What is the target? It is a DUF1059 domain-containing protein from Campylobacterota, possibly one domain of a longer chain. Its sequence is: MSKVKIQNACSCVLKCGMAEVQEFDTSESAKKEAEKMFATMNREFCSKHDFTLTERFGDFTIFIKARR

What is set against it? A 92-residue minibinder made of three helices, which is the first incumbent. Its sequence is: SNARLARQALKAIEAYLKILDDLIDDHRDLIKSASGGRARRLRRRIRMARRAQRRLRRMRRAVRRRASAAIINRVKAGLDRIQNLIAELMKN

Predicted starting complex, target first:
């Protein structure tokens, strides 16, 4: 059981239908989805934000920080 | 195994230490053009970030010394709290 979480989701992320929390049966499937979301965020969303992908014990978090 | 969990704990700790370093640098830059209440808030946030880094370093030492199930569970709880702090420090 592994989770993918978006911390501080911006409106662009929410409007595109990304869930703030998702659960997966395996950490492998959670990682694949987290990496896909991270790539989409960096490619398509809000040039005013920085995204950081972290892993904790098979759970994944994407942090969203405003660029200066 | 505890060895694998210890590696995972150390990896997460190092990631959070780096994120907090970056946040401190960002807040220091913002202070250069801030005054009054905003400057006080930014300085308080830096203190909070530095306190979290001290806690992360203590957790890192504990894991390196002995990676028992009890220590790993305490690290997990500590990382949860620090994740919430990082999220708060990333807000304007």
């Amino acid at each position: 059981m592994s989770k993918v979480k978006i911390q501080n989701a911006c409106s662009c992320v929410l409007k595109c239908g990304m869930a703030e929390v998702q659960e997966f049966d395996t950490s492998e499937s959670a990682k694949k989805e987290a990496e896909k979301m991270f790539a989409t965020m960096n490619r398509e969303f809000c040039s005013k934000h920085d995204f950081t992908l972290t892993e904790r014990f098979g759970d994944f978090t994407i942090f969203i920080k405003a660029r200066r | 195994s505890n060895a694998r969990l210890a590696r995972q704990a150390l990896k997460a700790i190092e990631a959070y230490l780096k994120i907090l370093d970056d946040l401190i640098d960002d807040h220091r830059d913002l202070i250069k053009s801030a005054s009054g209440g905003r400057a006080r808030r930014l300085r308080r946030r830096i203190r909070m970030a530095r306190r979290a880094q001290r806690r992360l370093r203590r957790m890192r030492r504990a894991v390196r010394r002995r990676a028992s199930a009890a220590i790993i569970n305490r690290v997990k709880a500590g990382l949860d709290r620090i994740q919430n702090l990082i999220a708060e420090l990333m807000k304007n």

Where do the two meet? The site lies mostly on the target's strands, at K5, Q7, T52, T54, E55, R56, T61, F63 and K65, with N8, F57 and R68 in loops. It offers two exposed aromatic rings, F57 and F63, among several positive charges. The binder covers it with helix 1, helix 3 and the loop at its end.

How is binding judged? Every structure and every outcome here is computed by a prediction model; nothing has been tested in an assay.

## Y16T + V75A

What happens when helix 1 carries Y16T and helix 3 carries V75A?

This mutant is inferior by the score, so the incumbent stays. The binder's Y16 packs on target T54 and R56 and hydrogen-bonds to R56, while T16 keeps no steady contact. Position 75 has none before or after. Threonine is probably too small to do the work of the tyrosine ring.

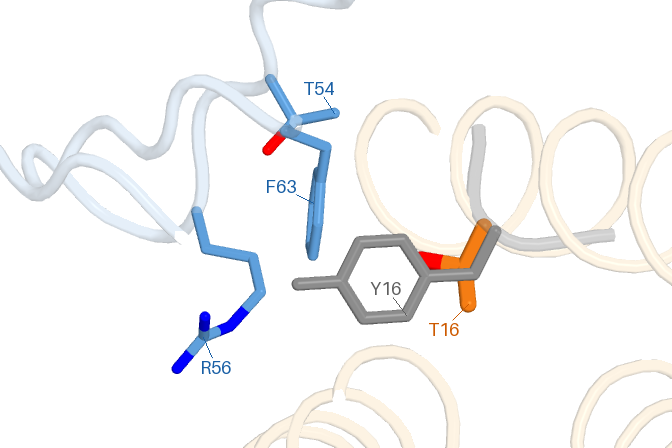
Close-up of Y16T, with the old side chain in gray, the new one in orange and target residues T54, R56 and F63 in blue. Each close-up shows one of several predicted models, with close polar atoms joined by dashes; the discussion ignores those that don't recur across predictions.

## I72L + L79K

Can helix 3 take two mutations, I72L and L79K?

The pair is predicted to be very harmful, and the incumbent is kept. Binder I72 packs on target F57, and L79 packs on R56, with a hydrogen bond from its own backbone to R56. In the mutant the model settles on no reliable placement, so no new contacts can be read. One likely problem is charge: K79 brings a positive side chain to a positive target residue.

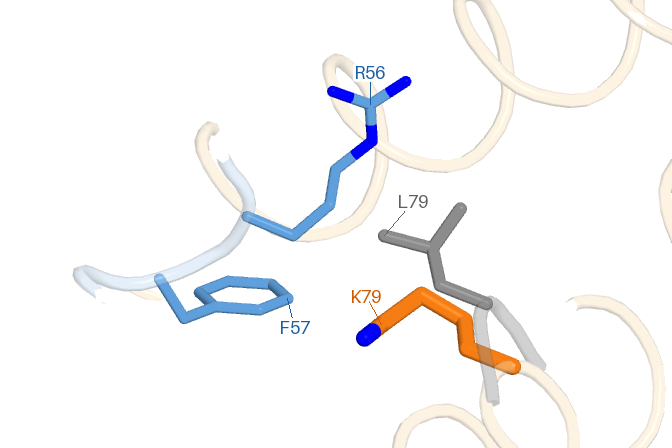
Close-up of L79K, with target residues R56 and F57.

## D29L + I86L

What do two new leucines do, D29L on helix 1 and I86L on helix 3?

They are predicted to be harmless: the mutant scores about the same, and without a gain it does not replace the incumbent. L29 still packs on target R68, and L86 still packs on F63. Elsewhere, binder Y16 loses T54 and K91 loses N8. Isoleucine and leucine are similar in size and greasiness, which may be why F63 accepts either.

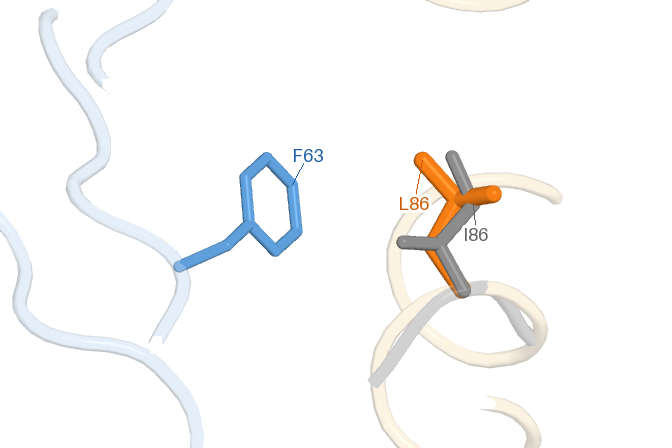
Close-up of I86L, with target residue F63.

## D80Y + A87S

How does helix 3 fare with D80Y and A87S?

Together they are expected to reduce affinity, and the incumbent remains. Binder D80 forms a salt bridge with target R56; Y80 hardly meets that residue. S87 keeps A87's packing on Q7 and backbone hydrogen bond to N8, and adds a hydrogen bond to Q7. The lost negative charge opposite R56 is a plausible cause, though the mutations are not separated.

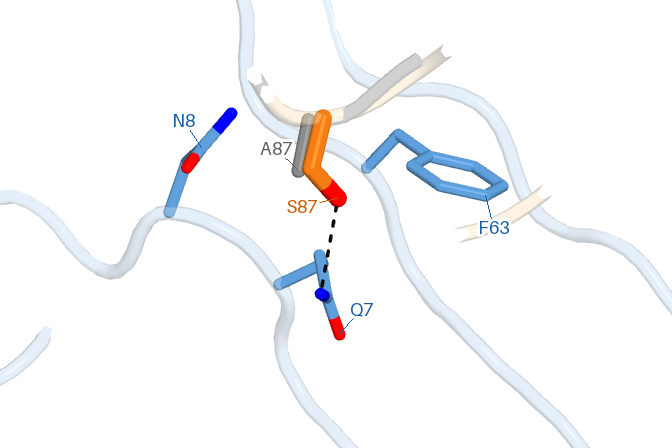
Close-up of A87S, with target residues Q7, N8 and F63.

## A12P + Y16F

What if helix 1 receives A12P and Y16F?

By the score this mutant is superior, and it becomes the new incumbent, carrying both mutations forward. P12 packs on target R56, where A12 makes only slight contact. F16 gives up the tyrosine's hydrogen bond to R56 but still packs on T54 and R56, and adds F63. Binder L5 loses F57. Keeping an aromatic ring at 16 may matter more than keeping its hydroxyl, but the pair shares the credit.

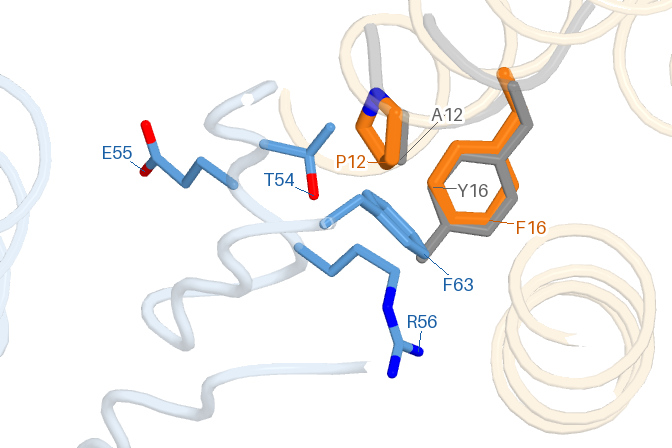
Close-up of Y16F and A12P, with target residues T54, E55, R56 and F63.

## F16M + A87H

Can F16M on helix 1 and A87H on helix 3 improve on that?

No: the mutant is far inferior by the score, and the incumbent stands. M16 loses the packing on target T54 and F63 and keeps only a faint touch on R56. H87 packs on Q7 and N8 and hydrogen-bonds to Q7, but the backbone hydrogen bond to N8 is gone. The missing aromatic ring at 16 is a likely contributor.

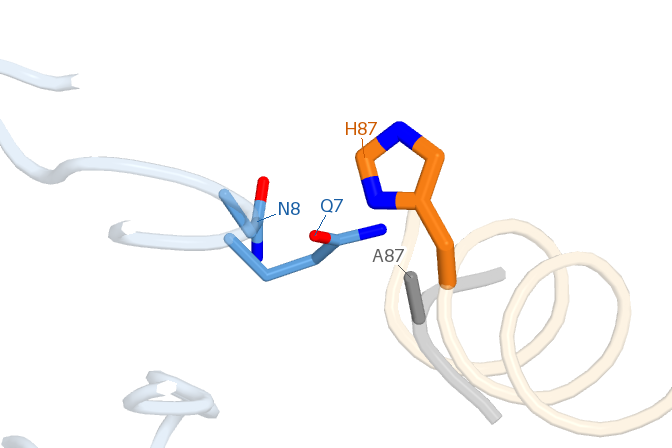
Close-up of A87H, with target residues Q7 and N8.

## A87F + M90L

Does more greasy surface near the end of helix 3 help, with A87F and M90L?

It is predicted to be harmful, so neither mutation is kept. Yet F87 packs on target Q7, T61 and F63, and L90 holds F63 and K65 while adding N8. The losses are A87's backbone hydrogen bond to N8, which shifts to Q7, binder Q83's hydrogen bond to Q7, and K91's packing on N8. The contacts do not clearly explain the result; the bulk of phenylalanine may disturb its neighbors.

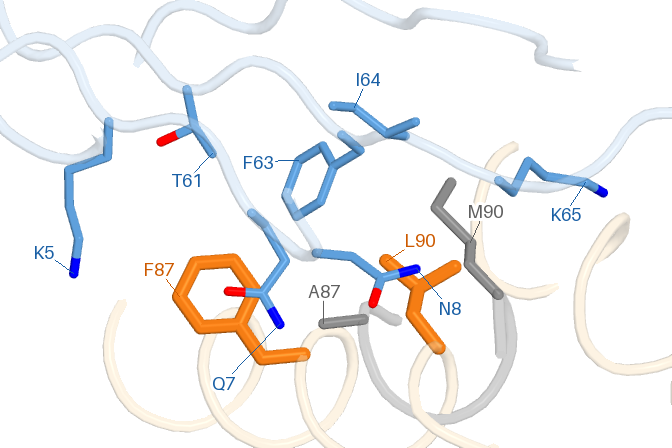
Close-up of M90L and A87F, with target residues K5, Q7, N8, T61, F63, I64 and K65.

## I72F + M90D

What follows from I72F and M90D, both on helix 3?

A large loss of affinity is expected, and the incumbent is unchanged. F72 makes only marginal contact with target F57, where I72 packs. D90 gives up the packing of M90 on F63 and K65, and no salt bridge to K65 appears in its place. A small charged side chain is a poor substitute for a greasy one beside F63, which may account for part of the loss.

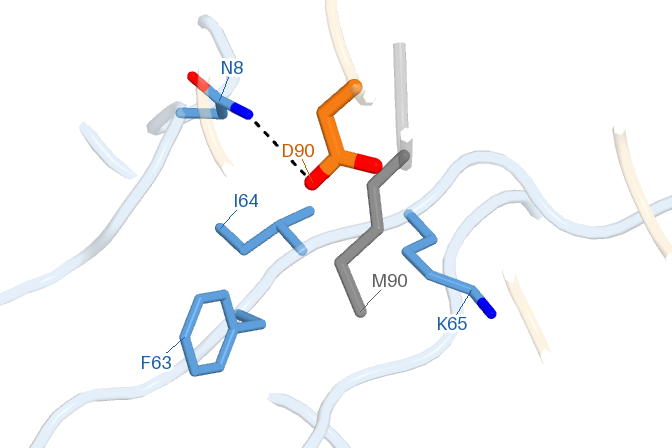
Close-up of M90D, with target residues N8, F63, I64 and K65.

## Q8L + M90Y

How do Q8L on helix 1 and M90Y on helix 3 perform?

The mutant ranks far inferior by the score, and the incumbent holds its place. L8 packs on target F57 just as Q8 does, and Y90 keeps F63 and K65 while adding I64. The one listed loss is binder Q83's hydrogen bond to Q7. These contacts do not account for so large a drop.

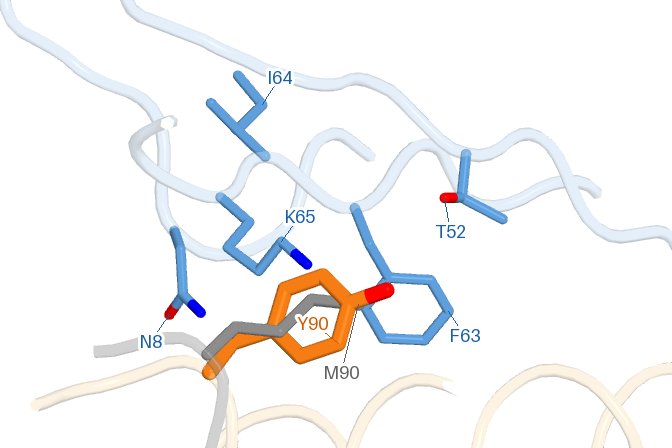
Close-up of M90Y, with target residues N8, T52, F63, I64 and K65.

## A9E + D80E

Are two glutamates tolerated, A9E on helix 1 and D80E on helix 3?

They are predicted to be severely harmful, and both are dropped. Binder A9 packs on target F57, and D80 forms a salt bridge with R56. The mutant yields no dependable placement to inspect. D80E preserves the charge, so the likelier trouble is A9E, which sets a larger, charged side chain against an aromatic ring; the pair does not prove it.

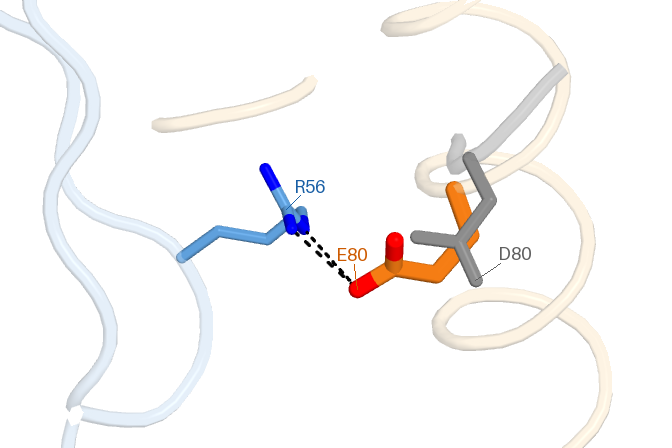
Close-up of D80E, with target residue R56.

## A9E + A87S

What if A9E is paired with A87S on helix 3 instead?

Affinity is again expected to fall sharply, and the incumbent survives. Once more the model finds no trustworthy pose, so the fate of A9's packing on target F57 and of A87's contacts with Q7 and N8 is unknown. The same inference applies: a charge at position 9 suits F57 badly.

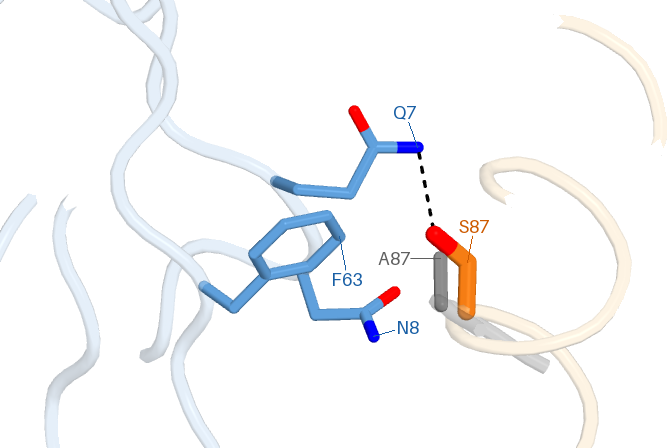
Close-up of A87S, with target residues Q7, N8 and F63.

## K11Y + K76M

Can the binder give up two lysines, through K11Y on helix 1 and K76M on helix 3?

The exchange is inferior by the score and is not adopted. K11 forms a salt bridge with target E55, which Y11 scarcely touches. M76 packs on F57 as K76 does, and binder D26 gains packing on R68. Losing the positive charge opposite E55 is the most visible cost.

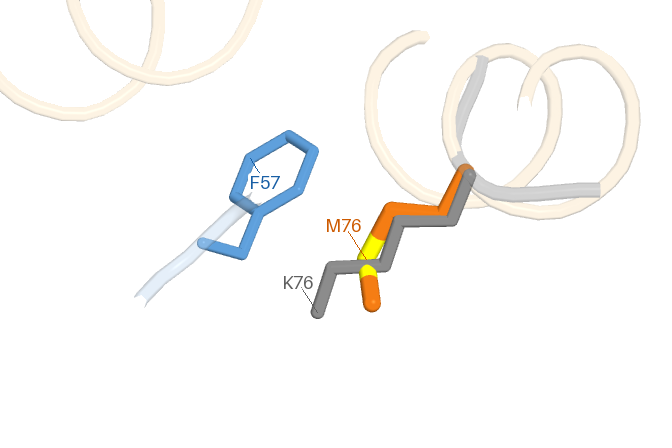
Close-up of K76M, with target residue F57.

## A9I + L79V

Do other greasy side chains fit, with A9I on helix 1 and L79V on helix 3?

This mutant is predicted to be very harmful, leaving the incumbent in place. I9 still packs on target F57 and V79 on R56, but the surroundings suffer: binder I72 loses F57, F16 loses R56, and Q83 loses its hydrogen bond to Q7. Isoleucine is much larger than alanine, so crowding near F57 is possible.

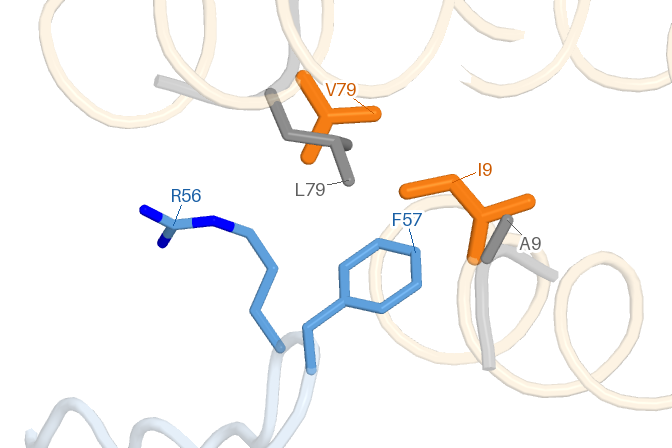
Close-up of L79V and A9I, with target residues R56 and F57.

## Q83E + I86E

What do two negative charges on helix 3 bring, Q83E and I86E?

They are expected to enhance affinity, and the mutant becomes the incumbent with both aboard. E83 forms salt bridges with target K5 and R56, while keeping hydrogen bonds to Q7 and T61 and packing on T61 and F63. E86 still packs on F63. Binder F16 loses R56 and F63, and V75 gains F57. Negative charge beside K5 and R56 is a natural reason, though I86E is not tested alone.

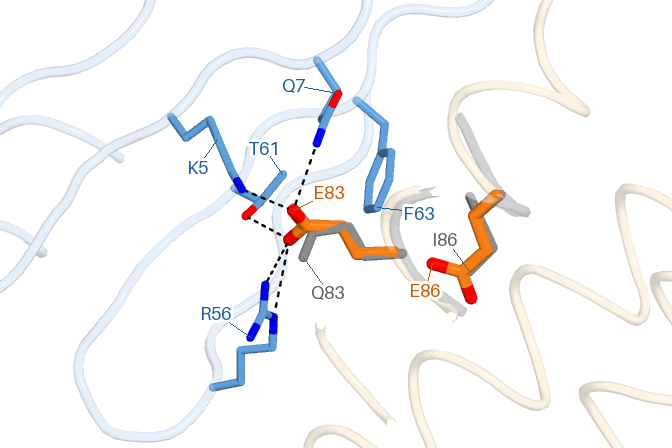
Close-up of Q83E and I86E, with target residues K5, Q7, R56, T61 and F63.

## L30D + K91R

And L30D on helix 1 with K91R in the final loop?

The mutant is superior by the score and takes over as incumbent, with both mutations retained. L30 packs on target R68; D30 forms a salt bridge with it. R91 keeps K91's packing on N8 and adds a hydrogen bond. Binder D26 also gains a backbone hydrogen bond to R68. Opposite charges at D30 and R68 plausibly help, but the two mutations share the credit.

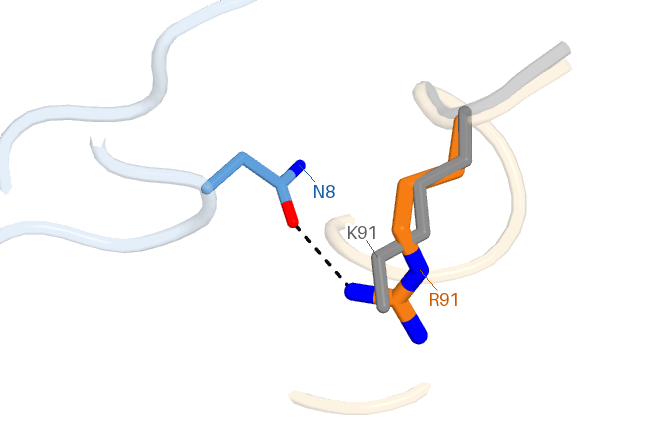
Close-up of K91R, with target residue N8.

## D26E + L79I

Is there room for small changes, D26E on helix 1 and L79I on helix 3?

Together they are predicted to be harmful, so the incumbent keeps D26 and L79. E26 retains the salt bridge with target K65 and the backbone hydrogen bond to R68, but loses the salt bridge with R68. I79 still packs on R56, and binder I19 loses F63. Glutamate's extra length may suit this spot less well than aspartate.

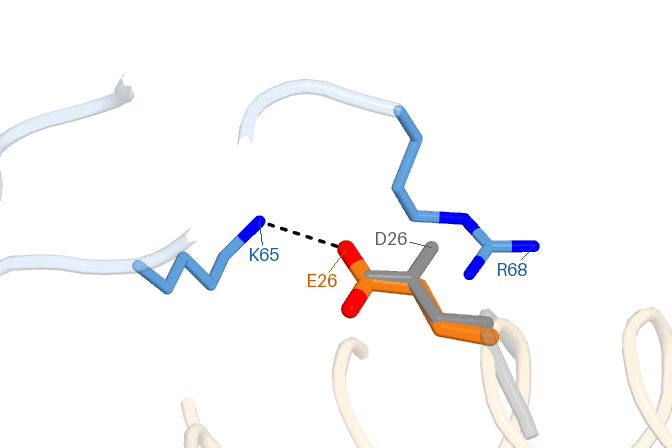
Close-up of D26E, with target residues K65 and R68.

## The final design

Which design stands at the end? The incumbent with A12P, Y16F, L30D, Q83E, I86E and K91R, which is far superior to the start by the score. Its sequence is: SNARLARQALKPIEAFLKILDDLIDDHRDDIKSASGGRARRLRRRIRMARRAQRRLRRMRRAVRRRASAAIINRVKAGLDRIENLEAELMRN

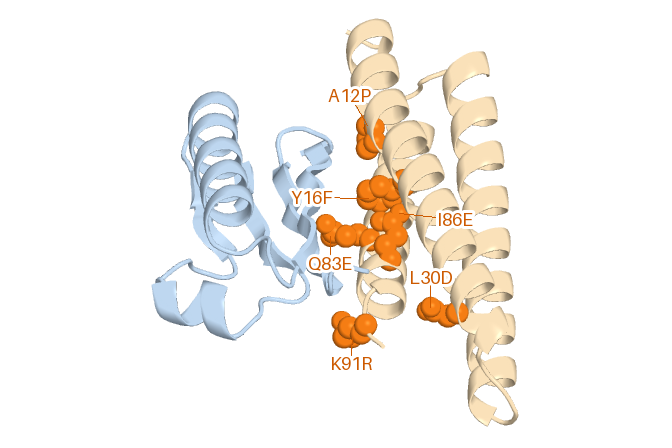
The whole final complex, with the target in pale blue, the binder in pale orange and the side chains that differ from the start as orange spheres.

## What this target wants

What do the predictions favor? Around target F57, they favor a compact greasy patch: A9 small and uncharged, and I72 left as it is. Around F63, they favor I19 and M90; every replacement tried at 90 scores worse, always alongside another mutation. Position 86 is more tolerant, since leucine is neutral and glutamate sits in a winning pair.

Where does charge belong? Negative side chains suit the target's positive residues: E83 near K5 and R56, D80 at R56, D26 at K65 and R68, and D30 at R68. K11 answers the target's E55.

What else carries the interface? An aromatic ring at 16 looks valuable, with phenylalanine in a winning pair and threonine and methionine in losing ones. L79 is best left on R56, A87 best kept small beside Q7 and N8, and R91 offers N8 a hydrogen bond.

What should be avoided? Charge at position 9, positive charge at 79, and added bulk at 87. Since every mutant here changes two positions, these are leanings, not isolated effects.